# A nanobody against a DUF1987 domain-containing protein

Target sequence: MSDLKTSEKLVIEPTFTTPEIIFDPSNNRFFIGGNSYPENSLKFYSPVLAWLEQFVQRHTPRPEPLVLEVKLEYFNTSTAKVLLDLFRHFEALHEKGQPVQIRWVYLQEDTEMEDAGLDYQAAVKVPFELVPINDPEA

Starting nanobody: QVQLVESGGGLVQPGGSLRLSCVDSRSISTVKIHNWYRQAPGKERELVAALDKNRRPYYADSVKGRFTISRDNAKNTVYLQMRDLKPEDTAVYYCNLLRGGFNDDNPWGQGTQVTVSS

The two are predicted to dock like this:
Amino acid sequence: MSDLKTSEKLVIEPTFTTPEIIFDPSNNRFFIGGNSYPENSLKFYSPVLAWLEQFVQRHTPRPEPLVLEVKLEYFNTSTAKVLLDLFRHFEALHEKGQPVQIRWVYLQEDTEMEDAGLDYQAAVKVPFELVPINDPEA
Amino acid sequence: QVQLVESGGGLVQPGGSLRLSCVDSRSISTVKIHNWYRQAPGKERELVAALDKNRRPYYADSVKGRFTISRDNAKNTVYLQMRDLKPEDTAVYYCNLLRGGFNDDNPWGQGTQVTVSS
């Protein structure tokens, strides 16, 4: 009955140093948010990248866009490298015919996060939107 | 050039208190995350307390309720107030201040020794 694994989701609860990750195909929700400065970024992200590889292989393209929202407050250099690898999986979905968009959500005053978003926008081959927001508590 | 200095460690009896200080010659107003780590001999370094820009503190379970992280921007100082100290708190304590996303020039200081023994 529910033996189709293509709708199985990945959920990682946040810690202070690692982000919340929600990849939920059945609800069309793809989200990374919080902080990312684990001491071993490859160890933390290895299961995430493995999940994405399997998802890309099994996914049947649909006309509805797949939107990845990235809302990181801080990330270290090793995370920056892993994020590019992560984005490459979404490029692979796009190459299979899946409409894909990445949304880079950051506080308007955070010029370093804006600069990082511009660098990724120039480097990735899918629609990549910079989404500045106001601090809701400001 | 390393410009981050921890201080305030020492020898204390179980149940005692210490306040650690972390002074940075650069302004701490641009720091996104203030961290205190500790490392006991033969163990991996562990995050003990952290404070983000929005002032939501984090504490490891082993110190929750006993340790308080705070900062004083005017003094460019981050504090770790430690109360009810236990022998298992014995370690070198390090602060680490994180500023930017792409540039991780966030040096470690030499640390400050805390020894809890009777």

The site on this DUF1987 domain-containing protein is mostly loops. It offers the aromatic target residues F16, Y37, Y74 and F75, along with acidic E39, E73 and D110. Target helices add T77, A80, E112 and M113.

In the starting binder, I33, N35 and L98 lie against target Y37, while A50, D52 and Y58 of CDR2 gather around target F16. Below, target residues are marked as such and all others belong to the binder. Numbering is sequential along each chain and follows no antibody scheme.

Every structure and outcome here is a computational prediction, not a lab measurement. Each mutant is built on and compared with the reference, the best design so far.

## Mutant 1

The K32R, Y58G, F102G variant shows no predicted gain or loss. In CDR1, R32 keeps the lysine's salt bridge to target D110, hydrogen-bonds to the backbone of target E73 and rests against target Y74. The glycines give up aromatic packing, on target F16 at position 58 and around target F75 at position 102. Gains and losses may cancel, or the rings may contribute little. The starting design remains the reference.

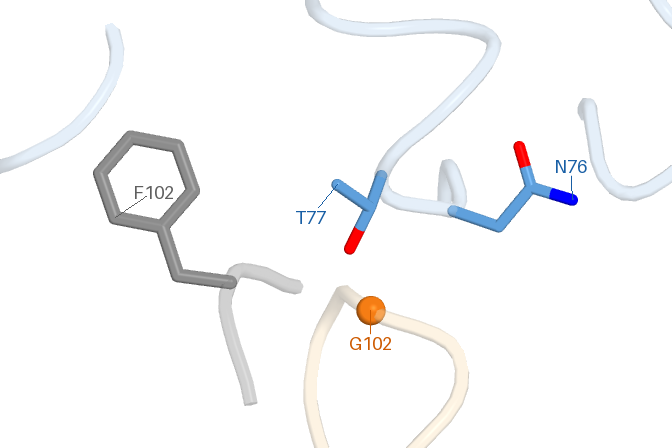
F102G near target N76 and T77, with the old binder overlaid on the new pose (old side chain gray, new orange, target residues blue). Each close-up shows one of several predicted models, with close polar atoms joined by dashes; a bond that most other predictions lack is treated as absent in the text.

## Mutant 2

The complex bearing T30N, K32R and F102G is predicted to be about as tight as the reference, which stays. Position 30 makes no lasting contact either way, and R32 behaves as before. G102 trades the ring's packing against target F75, A80, A116, D119 and Y120 for a backbone-to-backbone hydrogen bond with target F75. The G101 backbone also bonds to target E112, so main-chain contacts may make up for the missing ring.

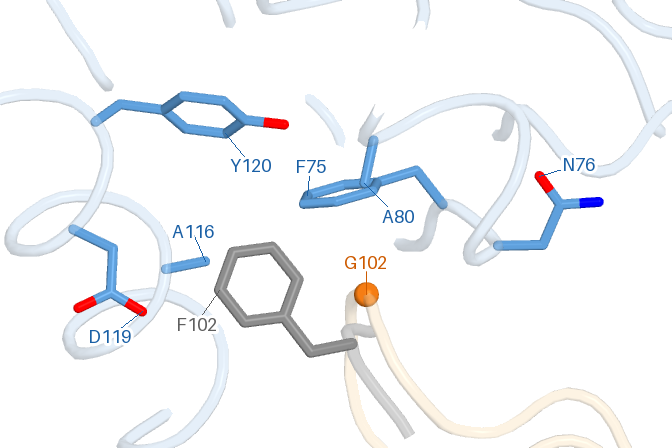
F102G among target F75, N76, A80, A116, D119 and Y120.

## Mutant 3

With K53Y, L98K, G100Q and F102Y, predicted binding weakens, and the mutant is dropped. Y53 reaches target L107, and Q100 settles against target Y74, F75, E112 and M113. However, Y102 loses the phenylalanine's packing and only grazes target T77. K98 still lies against target Y37 and Y74, but brings a charge where leucine offered plain hydrocarbon. Either cost could outweigh the new contacts.

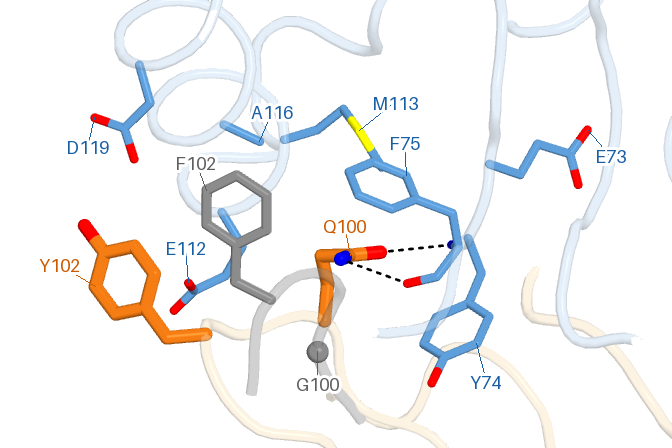
G100Q and F102Y with target Y74, F75, E112 and M113.

## Mutant 4

With K32F, Y58R, L98Y and R99Y in place, modelled binding is far weaker, and the reference stands. The binder cannot be placed reliably, so there are no new contacts to read. Phenylalanine cannot replace the salt bridge from K32 to target D110, and tyrosine may be too bulky where L98 meets target Y37 and Y74.

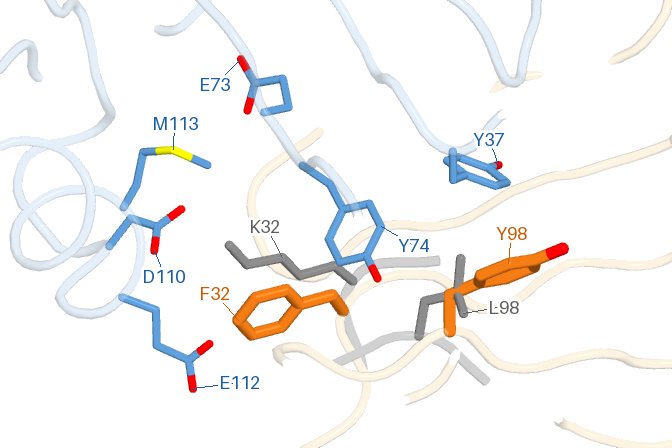
K32F and L98Y with target Y37, Y74 and D110.

## Mutant 5

In silico, L51I, K53L, L98I and G101A should lower affinity sharply, so none is kept. Neither I51 nor L53 holds onto the target. I98 still meets target Y37 and Y74, and A101 gains packing and a backbone hydrogen bond with target E112. F102 slips off target D119 and Y120, perhaps because CDR3 is reshaped, but these modest differences do not explain so large a drop.

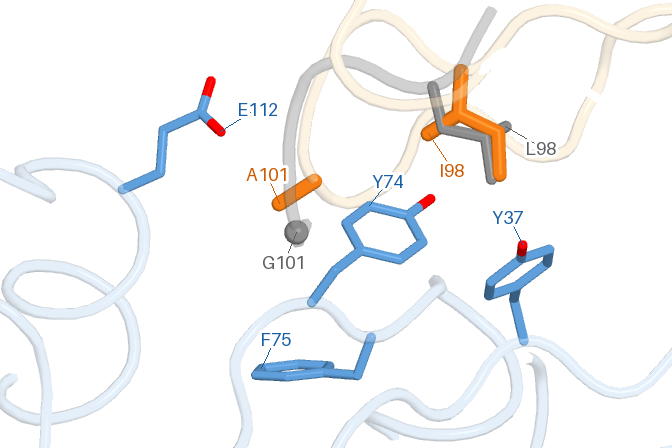
G101A and L98I with target Y37, Y74, F75 and E112.

## Mutant 6

Per the model, R99T, G100N and D104Y probably impair recognition, and they are discarded. D104 hydrogen-bonds to target Y74 in the reference, whereas Y104 merely brushes target T77. F102 also loses target D119, and position 99 stays peripheral. The new packing of N100 on target E112 apparently does not compensate.

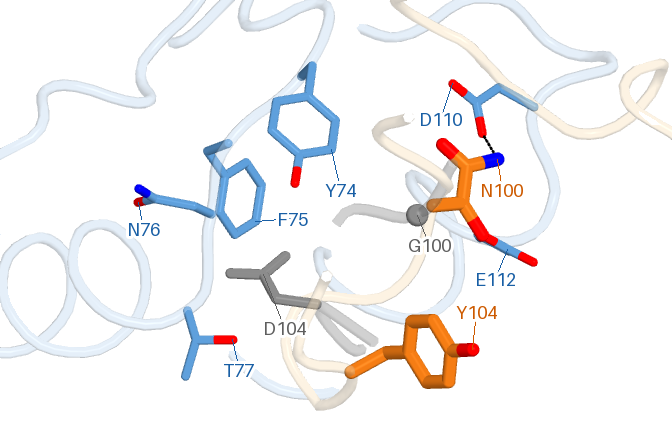
G100N and D104Y with target Y74, T77 and E112.

## Mutant 7

The N54R, R56H, F102G variant is a keeper, predicted to bind better, and becomes the reference. N54 has no lasting contact, but the longer, positive R54 forms a salt bridge with target D135. Position 56 still only grazes target F16, and G102 again pairs with the backbone of target F75. Since F102G also appears in two neutral mutants, the salt bridge is a plausible source of the gain, though it is not tested alone.

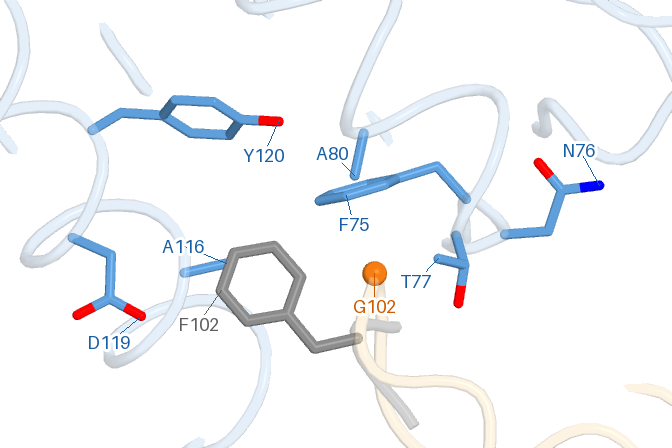
F102G beside target F75, N76, T77 and A80.

## Mutant 8

The complex bearing R55G, Y58D and G100F is expected to be looser, so the reference stays. F100 lies against target F75, E112 and M113, but G102 loses its backbone bond to target F75, as if the ring displaced the loop. In CDR2, G55 gives up a salt bridge to target E73, D58 sets a charge against the nonpolar target F16, and A50 comes away from that ring.

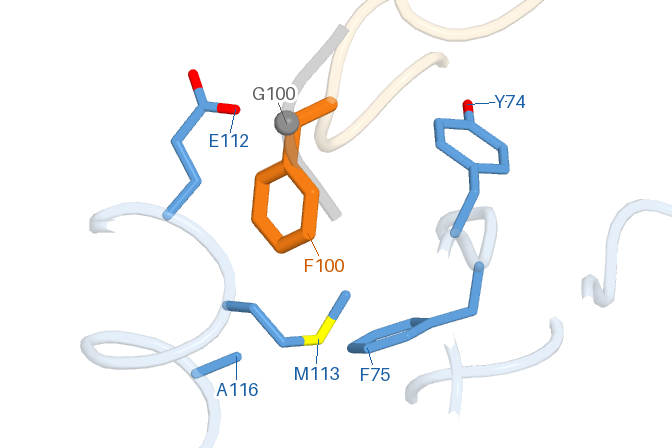
G100F with target Y74, F75, E112, M113 and A116.

## Mutant 9

With A50L, R55K, R99D and G102Y, computed binding weakens greatly, and the mutant is set aside. No dependable binding geometry emerges. D99 brings a negative charge toward an already acidic site, while Y102 may disturb the backbone pairing with target F75. L50 could also crowd target F16, but all of this is inferred from the reference.

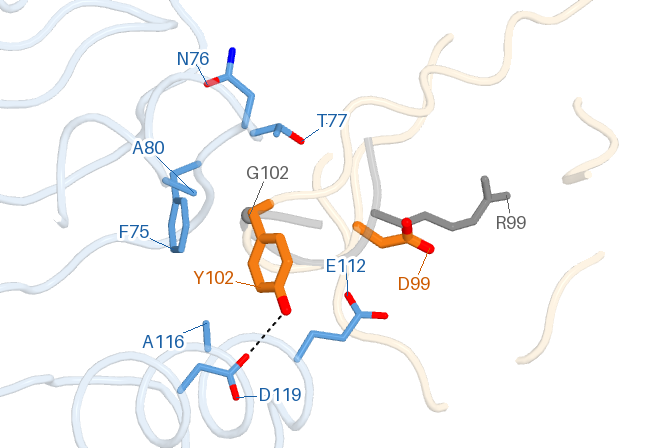
G102Y and R99D with target F75, T77 and E112.

## Mutant 10

With A50L, Y58R, G101R and G102V in place, predicted binding is much weaker, and the reference holds. L50 and R58 both maintain contact with target F16, and R101 only skims the surface. V102 loses the backbone bond to target F75, possibly because branched valine cannot adopt glycine's conformation. Hydrogen bonds also vanish from K32 to target E73 and from D104 and N106 to target Y74, suggesting a wider disturbance.

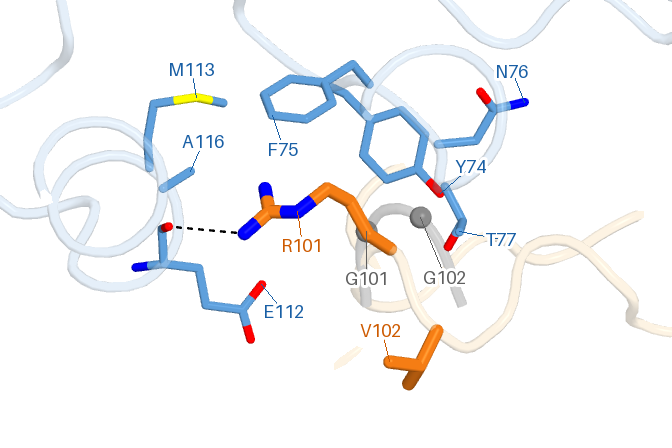
G101R and G102V near target Y74, F75, T77 and E112, with the old binder overlaid on the new pose.

## Mutant 11

In silico, D52S, L98D, R99L and D104I should cut affinity severely, and they are not carried forward. The model finds no convincing complex. S52 would relieve the like-charge pairing of D52 with target E73. However, D98 puts a carboxylate where leucine lay against target Y37 and Y74, and the I104 side chain cannot hydrogen-bond. Both seem poorly matched to their surroundings.

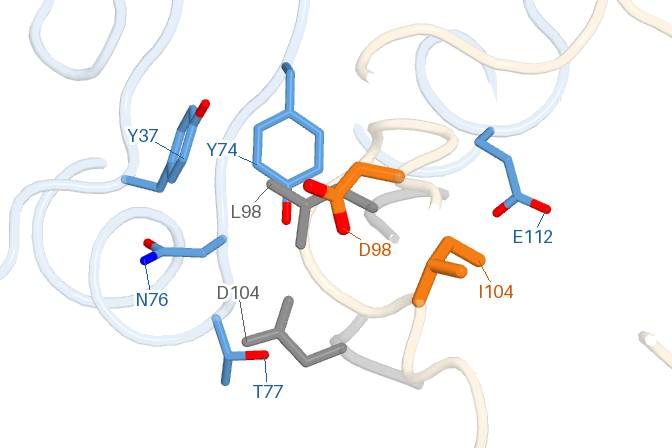
D104I and L98D with target Y37, Y74 and T77.

## Mutant 12

Per the model, K32S, Y58M and D104P probably impair recognition badly, leaving the reference unchanged. Short, neutral S32 loses the lysine's salt bridge to target D110 and its bond to the backbone of target E73. P104, which has neither a carboxylate nor a backbone NH, loses the hydrogen bonds to target Y74 and T77. M58 stays on target F16, but the whole binder shifts: K53 takes over target D110, and R54 lets go of target D135.

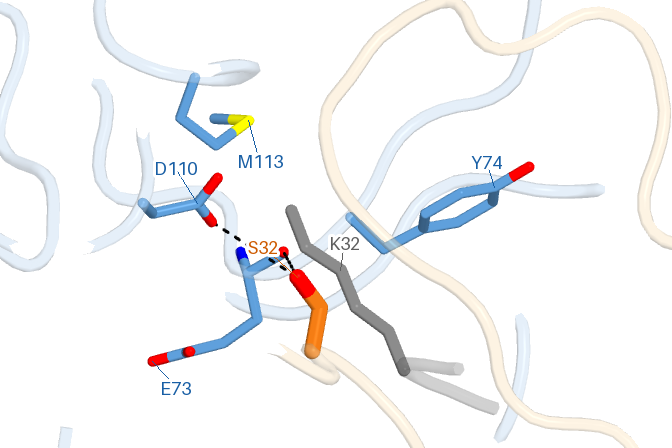
K32S with target E73, Y74, D110 and M113.

## Mutant 13

The K32R, R55G, G100K, G101I variant is predicted to bind better and becomes the reference. The broad guanidinium of R32 pairs with target E112 as well as target D110. Where G101 hardly reached the surface, I101 nestles against target Y74, F75, E112 and M113, and the K100 backbone bonds to target Y74. Added nonpolar packing and charge pairing plausibly outweigh the lost links from R55 to target E73 and from D104 to target Y74.

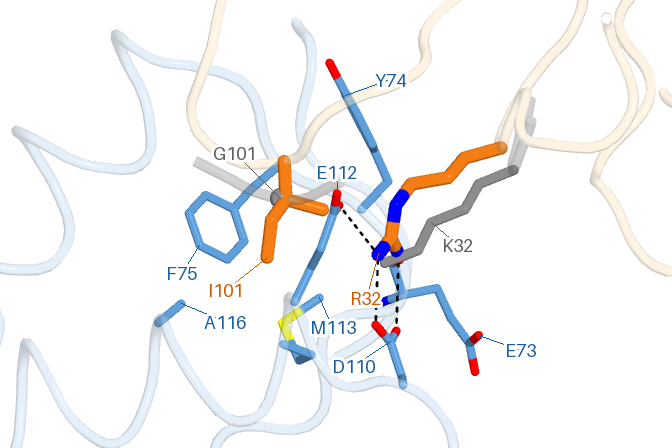
K32R and G101I with target Y74, F75, D110, E112 and M113.

## Mutant 14

The modelled complex bearing Y58G, K100D, I101V and N103S is likely no different from the reference, which is retained. The smaller V101 still covers target F75 and M113 and adds a backbone bond to target E112. D100 sits near that same acid, S103 loses a backbone bond to target T77, and G58 nearly leaves target F16. R54 moves from target D135 and E137 to target P136. The contacts do not explain why these losses cost so little.

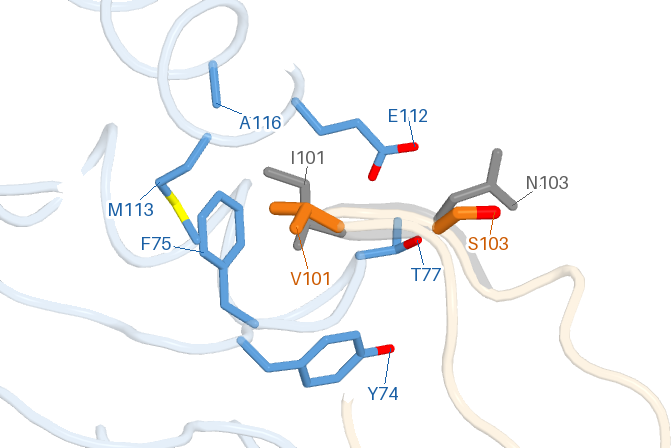
I101V and N103S with target F75, T77, E112 and M113.

## Mutant 15

With S29A, P57T, Y58G and I101P, predicted binding improves, and this mutant becomes the reference. P101 keeps the packing on target F75, E112 and M113, and its ring may stiffen CDR3 in a suitable shape. K100 trades its backbone bond for packing on target E112. With the Y58 ring gone, D52 rests against target F16, which T57 only grazes, and A29 makes no lasting contact. Proline is an appealing explanation, but no mutant isolates it.

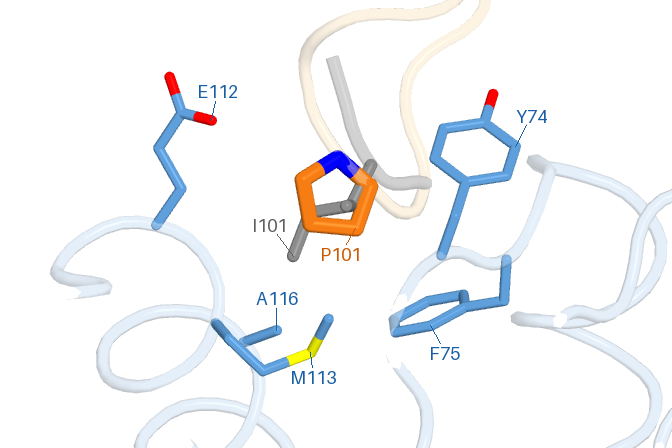
I101P with target Y74, F75, E112, M113 and A116.

## Mutant 16

With D52Q, L98F, R99Y and G102S in place, computed binding is far weaker, and the mutant is dropped. Q52 and F98 retain their predecessors' partners, and Y99 stays peripheral. The backbone bond to target F75 passes from position 102 to P101, which stops packing on that residue. The loop appears to slip, perhaps through extra bulk at 98 and 99 or the loss of glycine's freedom.

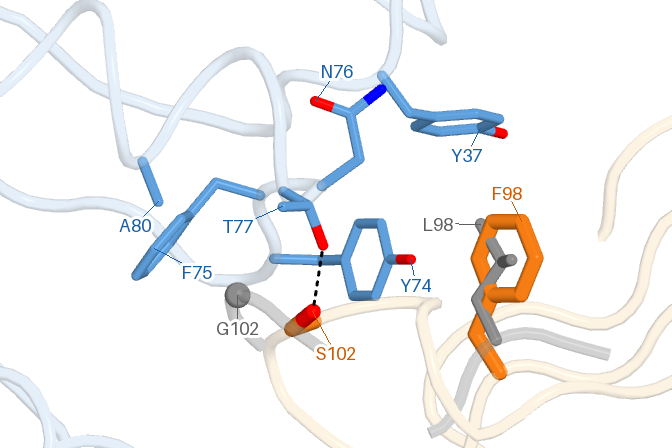
G102S and L98F with target Y37, Y74, F75 and T77.

## Mutant 17

In silico, I33S, L51I, L98W and N103T should lower affinity drastically, so the reference stands. The binder's placement is too uncertain to interpret. In the reference, I33 and L98 share the surface of target Y37 and Y74, while L51 and N103 are marginal. Serine probably leaves part of that aromatic patch uncovered, and tryptophan may overfill the rest.

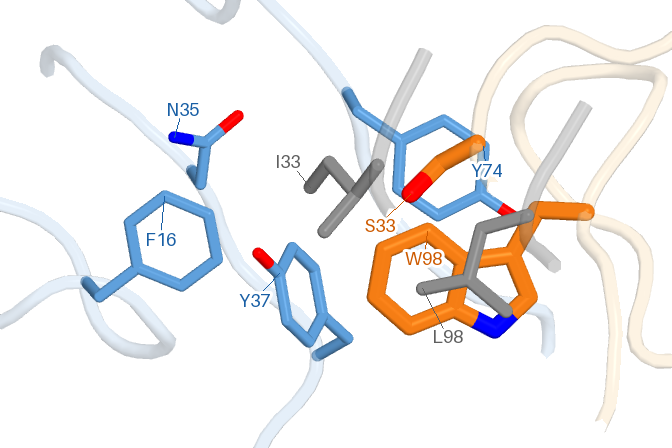
L98W and I33S with target F16, N35, Y37 and Y74.

## Mutant 18

Per the model, R32K, N103V and D104K probably impair recognition, and they are not kept. K32 holds target D110 but loses the arginine's salt bridge to target E112. V103 and K104 both bond to target T77 through their backbones, though the aspartate's packing there is gone. The lost bridge and the charge reversal at 104 are both possible causes.

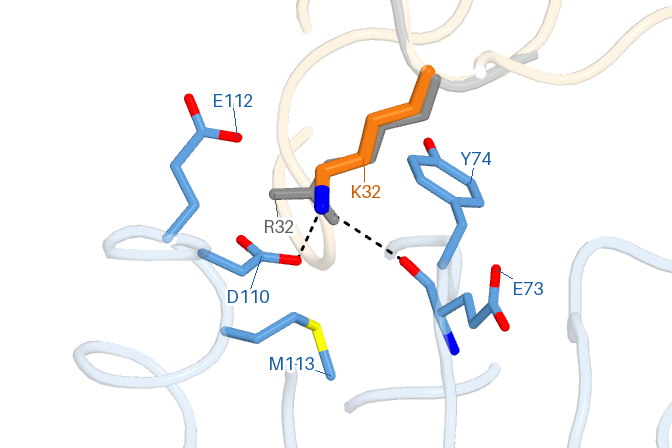
R32K with target E73, Y74, D110 and E112.

## The best design

Mutant 15 is the best overall, with a confidently modelled interface and far better predicted binding than the start. It carries S29A, K32R, N54R, R55G, R56H, P57T, Y58G, G100K, G101P and F102G.

Final nanobody: QVQLVESGGGLVQPGGSLRLSCVDSRSIATVRIHNWYRQAPGKERELVAALDKRGHTGYADSVKGRFTISRDNAKNTVYLQMRDLKPEDTAVYYCNLLRKPGNDDNPWGQGTQVTVSS

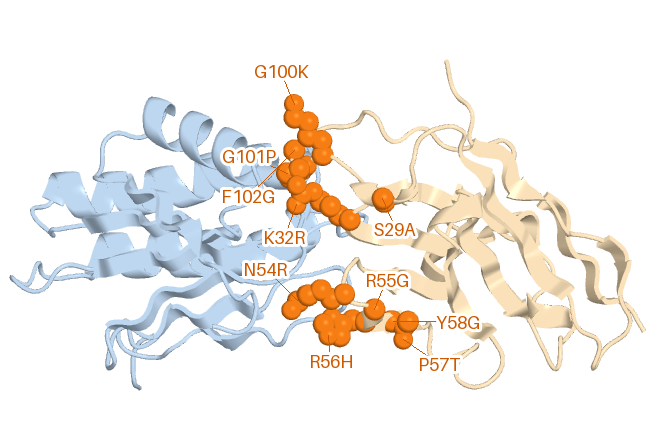
The final complex, with the target pale blue, the binder pale orange and side chains that differ from the start as orange spheres.

## What this target wants

The predictions favor medium-sized aliphatic side chains on target Y37 and Y74. I33 and L98 supply them, while binder N35 hydrogen-bonds to target Y37. Long, positive side chains suit the surrounding acids: in the final design, R32 pairs with target D110 and E112, and R54 with target E73 and E137.

In CDR3, the favored arrangement is proline or a branched aliphatic residue at 101 against target F75 and M113, glycine at 102 for backbone pairing with target F75, and aspartate at 104 beside target T77. A50 and D52 cover target F16, and a ring at 58 appears dispensable.

Changes always come in groups here, so the cautions are inferences. Every mutant that replaces L98, R99 or D104 fares worse, although the slight contacts of R99 do not explain its part. The predictions also argue against removing the positive charge at 32, placing leucine at 50, or putting tyrosine, valine or serine at 102.